# Nanobody mutations against a Planctomycetaceae phosphatase

The target is the catalytic domain of a dual specificity phosphatase from Planctomycetaceae.

Target sequence: MRPIIEGLVWVGNARDARSLPQLHHAGIRVVVDLAIDEPAAQLSRDLAYCRFPLMDGAEQSDSMLFLAVATVQECLKGGVPTLVACSGGMSRSPAVVAVAIARWIRD

Starting nanobody, numbered sequentially along the chain: EVQLVESGGGLVQPGGSLRLSCAASGGPISRWVIGWFRQAPGKEREFVAAILSSAGLTAYADSVKGRFTISADNSKNTAYLQMNSLKPEDTAVYYCAKKEPNSPRDWGQGTLVTVSS

In silico complex, binder last:
């Protein structure tokens, strides 16, 4: 997984979302899971797990995308270390993080 | 204690340019979202531009895109707003603001920009 804002928000793939030693080492408190084609992760009870499955393509529910973005934006506002993950970590998770950061810095 | 000091305001003709500075103390601007806001007489304070230099991210209001550029010099702990192609409607008091997670926003004192022939 790679940091987008050091100590605050990371993007990653489905493996990163399930790697408890890596999550604990980074101090991550929230995992936002966007991967519709991956099974739900089994995380330790001390982590918040928020699953917002997003489809690849233009026919996406605006409410699911809005909730994912709003969740990441609230984590940014509160200073809560967050991993945002999709299956490959290369498209949906970077896009959601970019939109959440853009909304946060304008706020 | 965080302090933000704006400078560089003044009187300029339409089509002219000004560069505003926001000198920060009490912490590194690289950890903050630094924003510029403006307030014209009788209007609400509005967003102009913001930068998060640690992530290389900027944002602009639609009314200033292509004319204004926000930047940061982390070695001087200072943010800048380059304002080009100024219009009378850009007349306002310009405020620098800092935001960080889980913290109230801090504001500077403001610097007046007047665009008039």
């Amino acid at each position: 997984m790679r940091p987008i804002i050091e100590g605050l928000v990371w993007v990653g793939n489905a493996r990163d979302a399930r790697s408890l030693p890596q999550l604990h080492h980074a101090g991550i408190r929230v995992v936002v899971d966007l991967a519709i084609d991956e099974p739900a992760a089994q995380l330790s009870r001390d982590l918040a797990y928020c699953r917002f499955p997003l489809m690849d393509g233009a026919e996406q529910s605006d409410s699911m995308l809005f909730l994912a973005v709003a969740t990441v934006q609230e984590c940014l506002k509160g200073g809560v270390p967050t991993l945002v993950a999709c299956s490959g970590g290369m498209s949906r998770s970077p896009a959601v993080v970019a939109v959440a950061i853009a909304r946060w810095i304008r706020d | 204690e965080v302090q933000l000091v704006e400078s560089g305001g003044g009187l300029v003709q339409p089509g002219g340019s000004l560069r505003l500075s926001c000198a920060a103390s009490g912490g590194p601007i690289s950890r903050w979202v630094i924003g510029w806001f403006r307030q014209a007489p009788g209007k609400e304070r509005e967003f102009v531009a913001a930068i998060l230099s640690s992530a290389g991210l900027t944002a602009y209001a639609d009314s200033v895109k292509g004319r204004f550029t926000i930047s940061a010099d982390n070695s001087k702990n200072t943010a800048y707003l380059q304002m080009n192609s100024l219009k009378p409607e850009d007349t306002a008091v310009y405020y620098c603001a800092k935001k960080e997670p889980n913290s109230p926003r801090d504001w500077g004192q403001g610097t007046l920009v007047t665009v008039s022939s």

All structures and binding outcomes here are computed predictions, not measurements.

## CDR3 and other contacts with the target's helices

In your opinion, does K99H push predicted affinity up or down? The binder's K99, in CDR3, hydrogen-bonds to the backbone of target W104 and D107 and packs against W104.

Result: Down. The candidate cannot be placed reliably on the target. Histidine is shorter and usually uncharged, so it probably cannot replace lysine's bonds.

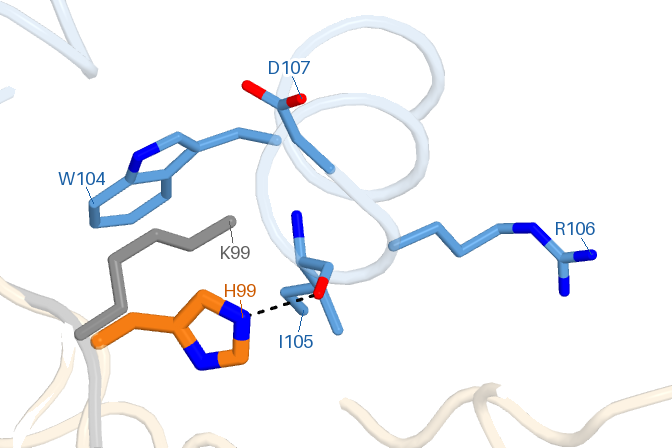
K99H beside target W104, I105, R106 and D107, with the old side chain gray, the new one orange and target residues blue. These views use one predicted model apiece and draw its polar contacts as dashes; the text counts only contacts that most of the models share.

What is your verdict on V33I for predicted binding: a help, a hindrance, or neither? V33, in CDR1, rests against target W104 and I105.

Result: Neither, really. Isoleucine meets the same two residues, so its extra carbon seems tolerated but adds little.

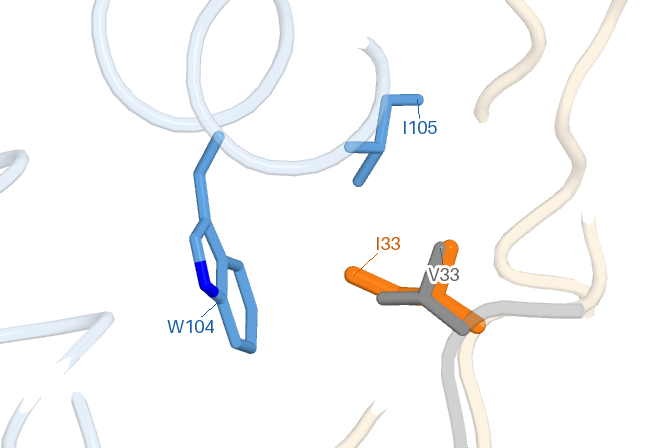
V33I with target W104 and I105.

Is the P101D candidate predicted to bind more strongly? P101, in CDR3, nestles against target L8, G79 and W104.

Result: No, it appears to bind far more weakly. No dependable binding position emerges. Aspartate probably suits this largely nonpolar patch poorly, and losing proline's ring may loosen the loop.

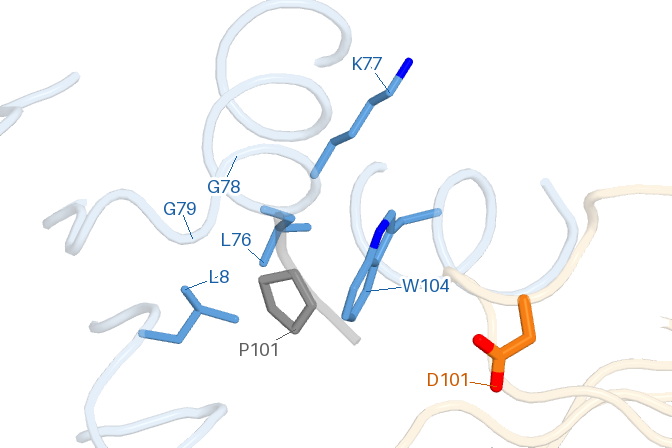
P101D laid onto the earlier design's pose, near target L8, L76 to G79 and W104.

Would K99A be expected to bind better or worse than the working design, still the starting sequence? It trims the lysine that bonds to target W104 and D107.

Result: Far worse, with the complex left uncertain. A methyl group can neither donate hydrogen bonds nor cover much of W104, which likely explains the loss.

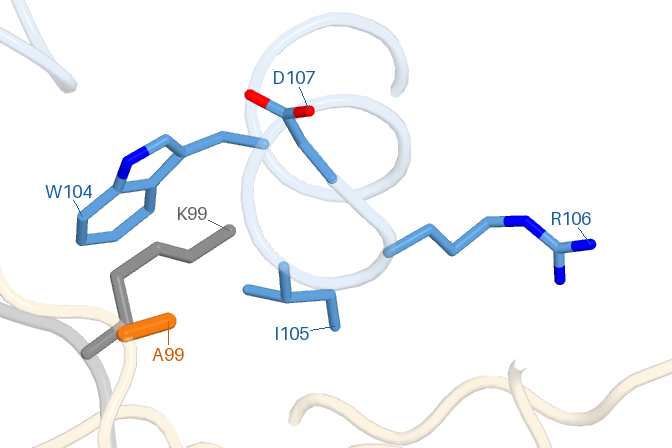
K99A laid onto the earlier design's pose, near target W104 to D107.

How does P101R change predicted affinity? Arginine replaces the proline lying against target L8, G79 and W104.

Result: It probably lowers it, and the binder's placement is unreliable. Both charges fare badly here, suggesting that the site favors proline's compact, nonpolar ring.

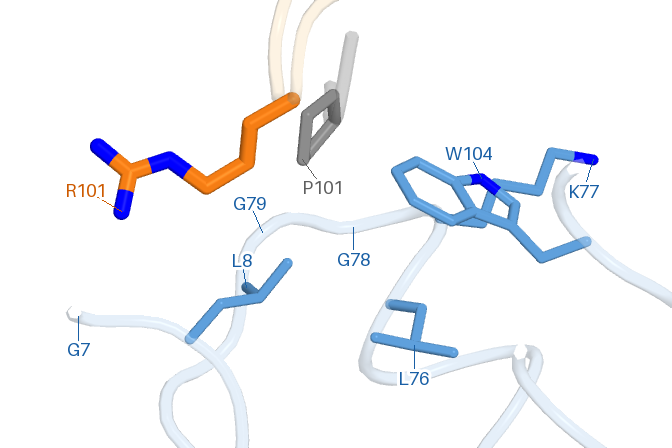
P101R laid onto the earlier design's pose, near target G7, L8, L76 to G79 and W104.

Is the modelled interaction likely to be reinforced by N102G? N102, in CDR3, shares a backbone-to-backbone hydrogen bond with target K77 and leans on G78.

Result: No, it is likely left as is. Glycine keeps the backbone bond, though the G78 contact goes, as does binder P101's contact with target G79. The asparagine side chain seems dispensable at this stage.

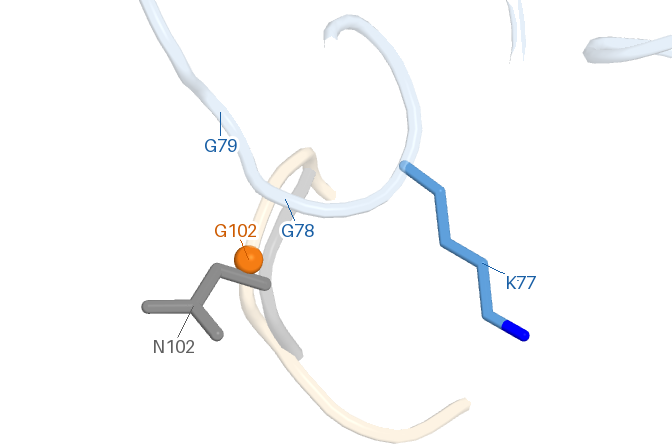
N102G with target K77, G78 and G79.

Do you think K99R moves predicted affinity up or down? It keeps a positive charge at the position that bonds to the backbone of target W104 and D107.

Result: Down, with no trustworthy model of the complex. Charge alone appears insufficient. Taken with histidine and alanine, this suggests that lysine's particular reach and small amino tip matter.

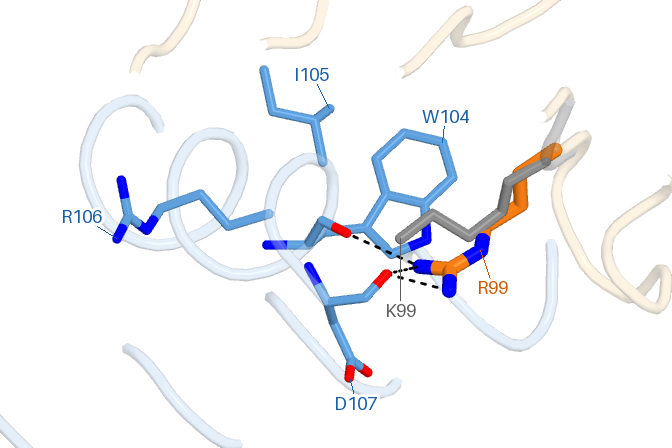
K99R with target W104 to D107.

Would you call A59R a help, a hindrance, or neither for predicted binding? A59, in CDR2, sits against target I105.

Result: A hindrance. The candidate finds no well-defined position. A long, charged side chain may crowd the helix where alanine fits against a hydrophobic neighbor.

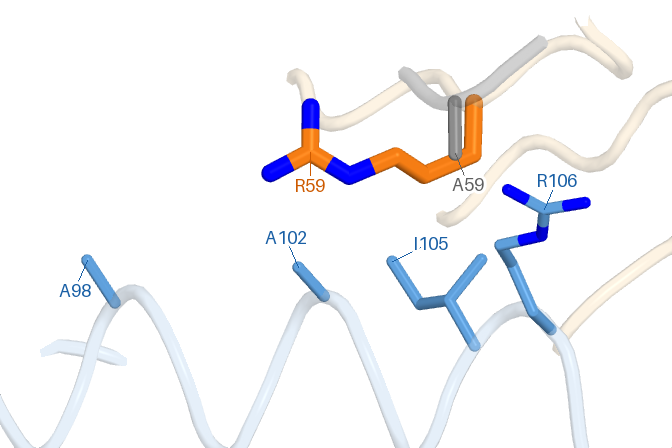
A59R with target A98, A102, I105 and R106.

## The CDR1 loop

Is the W32F candidate predicted to bind more strongly? W32, in CDR1, makes no consistent contact with the target.

Result: Yes, it appears to, and W32F enters the working design. Phenylalanine has no stable contact either, but the interface shifts. Binder R31 gains a backbone bond with target E6, while binder L52 and L57 reach target I101 and A98, respectively. Binder V33 leaves target W104, and binder N102 and R105 lose their bonds to target K77 and D107. The smaller ring probably acts indirectly, by changing how the loop settles.

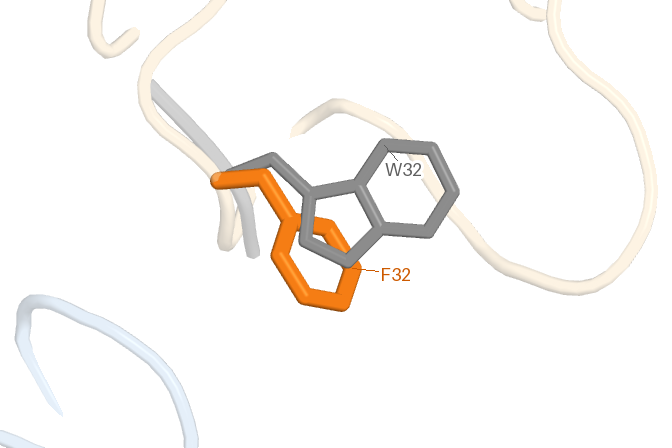
W32F, with the old binder laid onto the new pose and no target residue close enough to draw.

Would R31S be expected to bind better or worse than this working design? R31, in CDR1, engages target E6 through packing, a salt bridge and a backbone-to-backbone hydrogen bond.

Result: Neither; about the same. Serine keeps only the backbone bond. Binder K99 also loses its bond to target W104, and binder N102 lets go of target G78. The contacts do not explain why these losses cost so little, though the salt bridge seems optional.

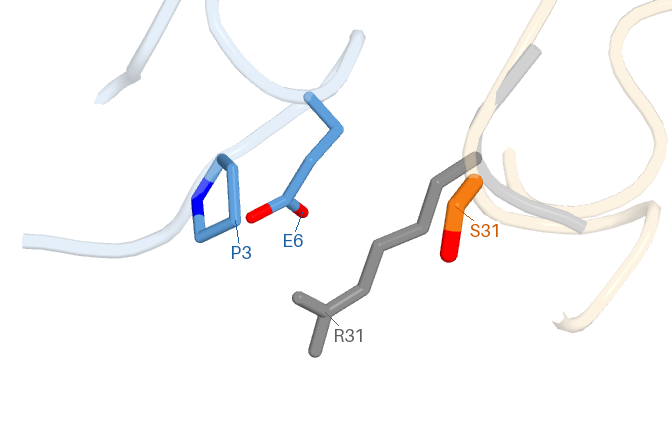
R31S with target P3 and E6.

How does F32Y change predicted affinity? It adds a hydroxyl to the CDR1 phenylalanine, which has no lasting contact with the target.

Result: It probably leaves it unchanged. Tyrosine only grazes target E6, apparently too lightly to matter, and F32 stays.

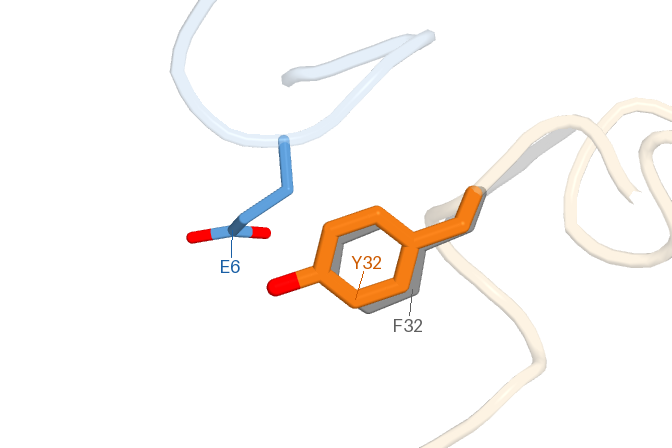
F32Y with target E6.

## CDR2 and CDR3 along the target's strand and helix

Is the modelled interaction likely to be reinforced by L52A? L52, in CDR2, packs against I5 in the target's N-terminal strand and I101 in its helix.

Result: Yes, likely by a large margin, and L52A joins W32F in the working design. Alanine contacts target I4 instead. Binder S30 takes over the backbone bond to target E6 from R31 and adds a second hydrogen bond. Binder V33 reaches target I101, while binder A50 and L57 lose target I105 and I101, respectively. Leucine's bulk may have kept the loops from seating well against the strand.

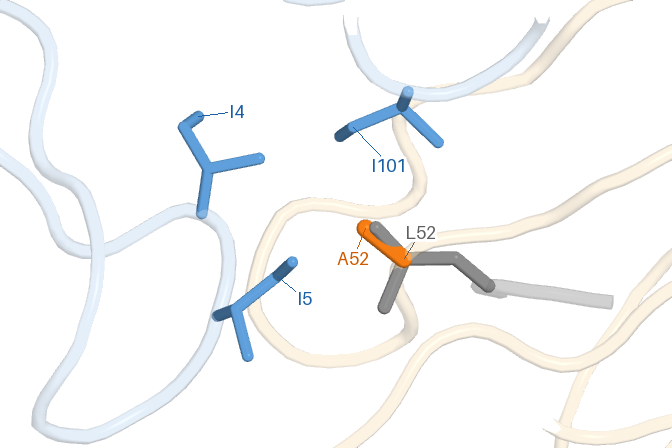
L52A with target I4, I5 and I101.

What is your view: does S54Y send predicted affinity up or down? S54, in CDR2, lies against target I4.

Result: Neither direction, it seems. Tyrosine touches target P3 and E6 in place of I4, and binder S30 loses its backbone bond with E6. The gains and losses may simply cancel.

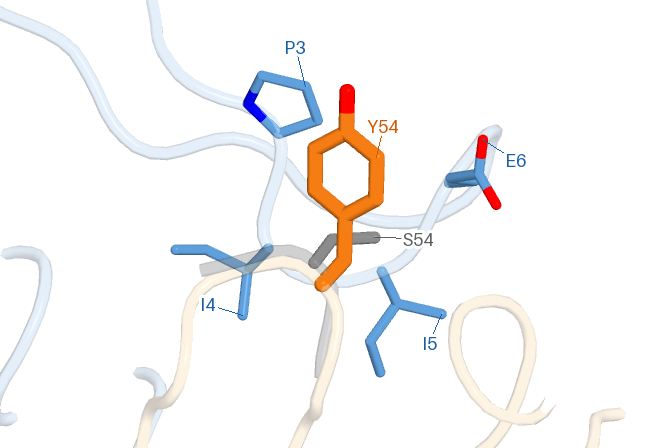
S54Y with target P3 to E6.

How would you judge R105Y for predicted binding: a help, a hindrance, or neither? The binder's R105, in CDR3, now hydrogen-bonds to the backbone of target I105 and R106 and packs against I105.

Result: A hindrance. Tyrosine keeps only the bond to target I105. Binder A50 regains that residue, but binder V33 loses target I101 and W104, and binder S30 loses its backbone bond with target E6. Arginine's several donors and positive charge probably suit the carbonyls at a helix end better than one hydroxyl does.

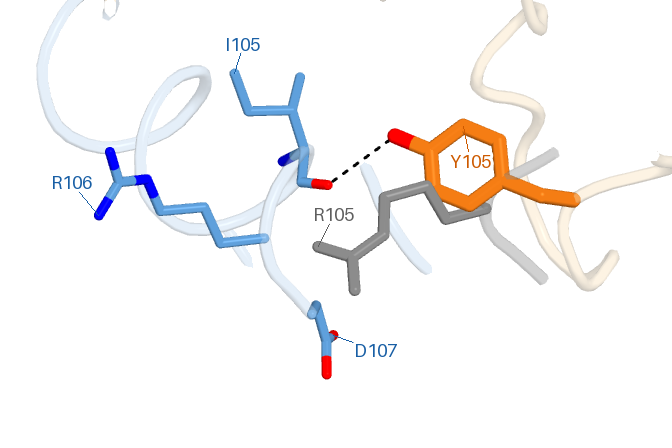
Binder mutation R105Y with target I105, R106 and D107.

Is the T58E candidate predicted to bind more strongly? T58, in CDR2, only brushes target A98.

Result: No, it appears comparable. Glutamate makes the same faint contact, so the position probably lies too far out for the charge to matter.

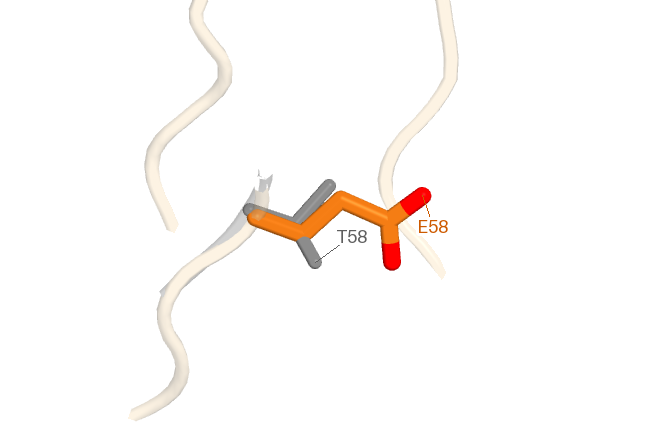
T58E, with no target residue close enough to draw.

Would A55Q be expected to bind better or worse than the working design? A55, in CDR2, rests on target I4.

Result: Better, and A55Q is carried forward with W32F and L52A. Glutamine keeps I4 and also packs against target R2. Its length likely lets it cover more of the strand, while its polar tip can tolerate water.

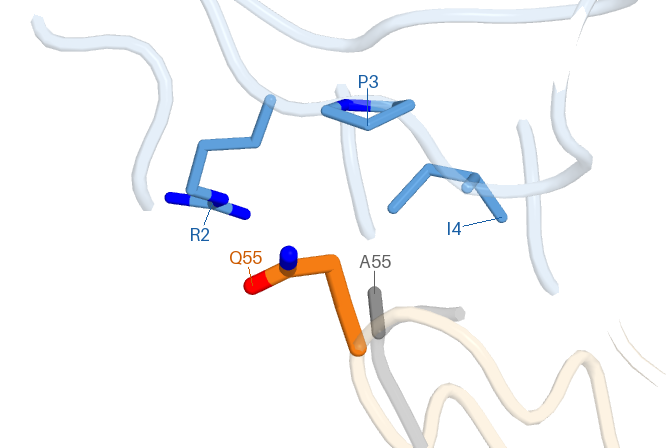
A55Q with target R2, P3 and I4.

How does E100W change predicted affinity? E100, in CDR3 between K99 and P101, makes only slight contact with target W104.

Result: It probably lowers it. Tryptophan also just skims W104, so its bulk brings no extra packing. The contacts leave the decline unexplained.

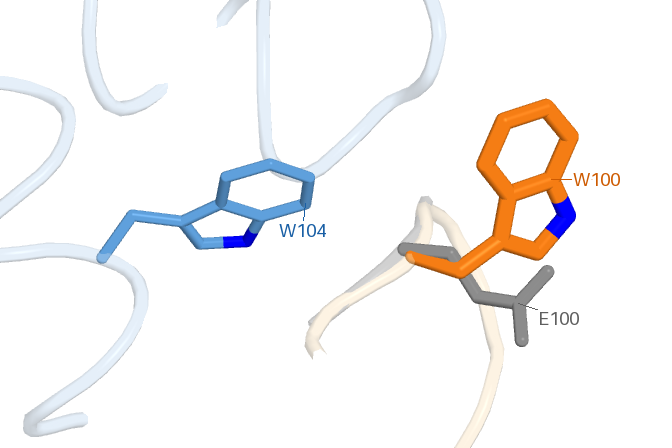
E100W with target W104.

Is the modelled interaction likely to be reinforced by E100D? This keeps the charge but shortens the glutamate that grazes target W104.

Result: No, it is likely undermined. The faint contact remains, but binder N102 loses both its hydrogen bond and its packing with target G78. Since both replacements do worse, glutamate may help maintain the shape of CDR3.

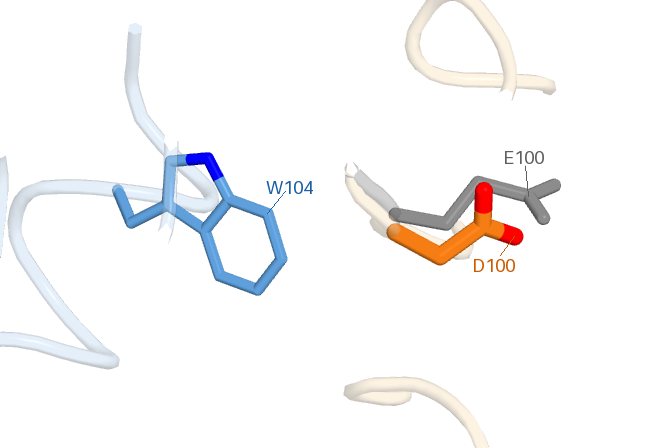
E100D with target W104.

Would you expect S54L to push predicted affinity up or down? The serine, in CDR2 next to the new Q55, contacts target I4.

Result: Up, and S54L is kept. Leucine lies along target P3, I4, I5 and E6. Binder Q55 gains a hydrogen bond to the backbone of P3, and binder R31 packs against E6, while binder S30 and V33 lose packing on E6 and I5, respectively. Leucine's branched side chain may follow the strand better than tyrosine's flat ring, although tyrosine was tried before Q55 was present.

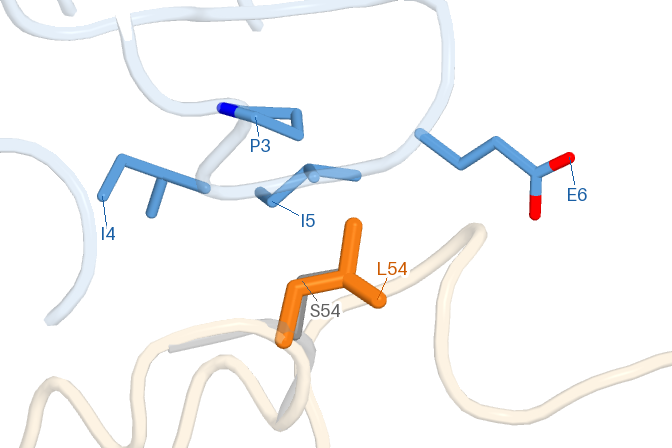
S54L with target P3 to E6.

## What this target wants from a binder

The best design carries W32F, L52A, S54L and A55Q. It is predicted to bind far better than the starting nanobody, and its interface is modelled with confidence.

Final sequence: EVQLVESGGGLVQPGGSLRLSCAASGGPISRFVIGWFRQAPGKEREFVAAIASLQGLTAYADSVKGRFTISADNSKNTAYLQMNSLKPEDTAVYYCAKKEPNSPRDWGQGTLVTVSS

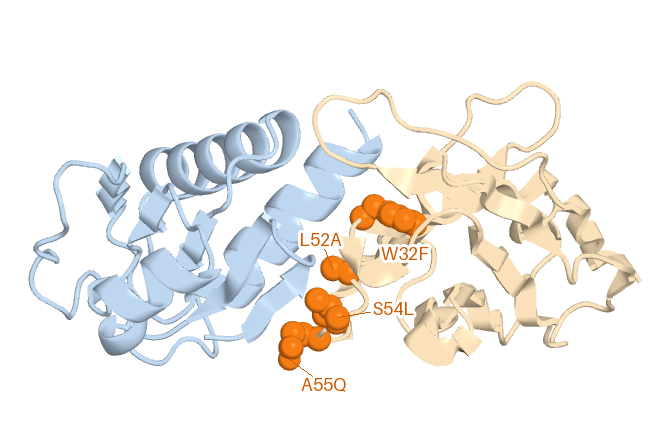
The whole final complex, with the target pale blue, the binder pale orange and side chains that differ from the start as orange spheres.

At the target's helix end and nearby loop, the predictions favor keeping CDR3 as it began. Binder K99 and R105 donate hydrogen bonds to the backbone of target W104 to D107, and binder P101 supplies a compact ring against target L8, G79 and W104. E100 is preferred despite its slight contact. Nonpolar binder residues V33, F37, F47 and L57 cover the helix face.

Along the target's strand, the predictions favor a small residue at binder position 52, leucine at 54 and a long, polar glutamine at 55. In CDR1, S30 and R31 engage target E6, and phenylalanine or tyrosine is preferable to tryptophan at 32. Binder positions 31, 33, 58 and 102 each tolerate the one alternative tried.

The changes to avoid, according to the predictions, are replacing binder K99, even with arginine, putting a charge at 101, or exchanging R105 for tyrosine. They also disfavor tryptophan or aspartate at 100, arginine at 59 and the original leucine at 52.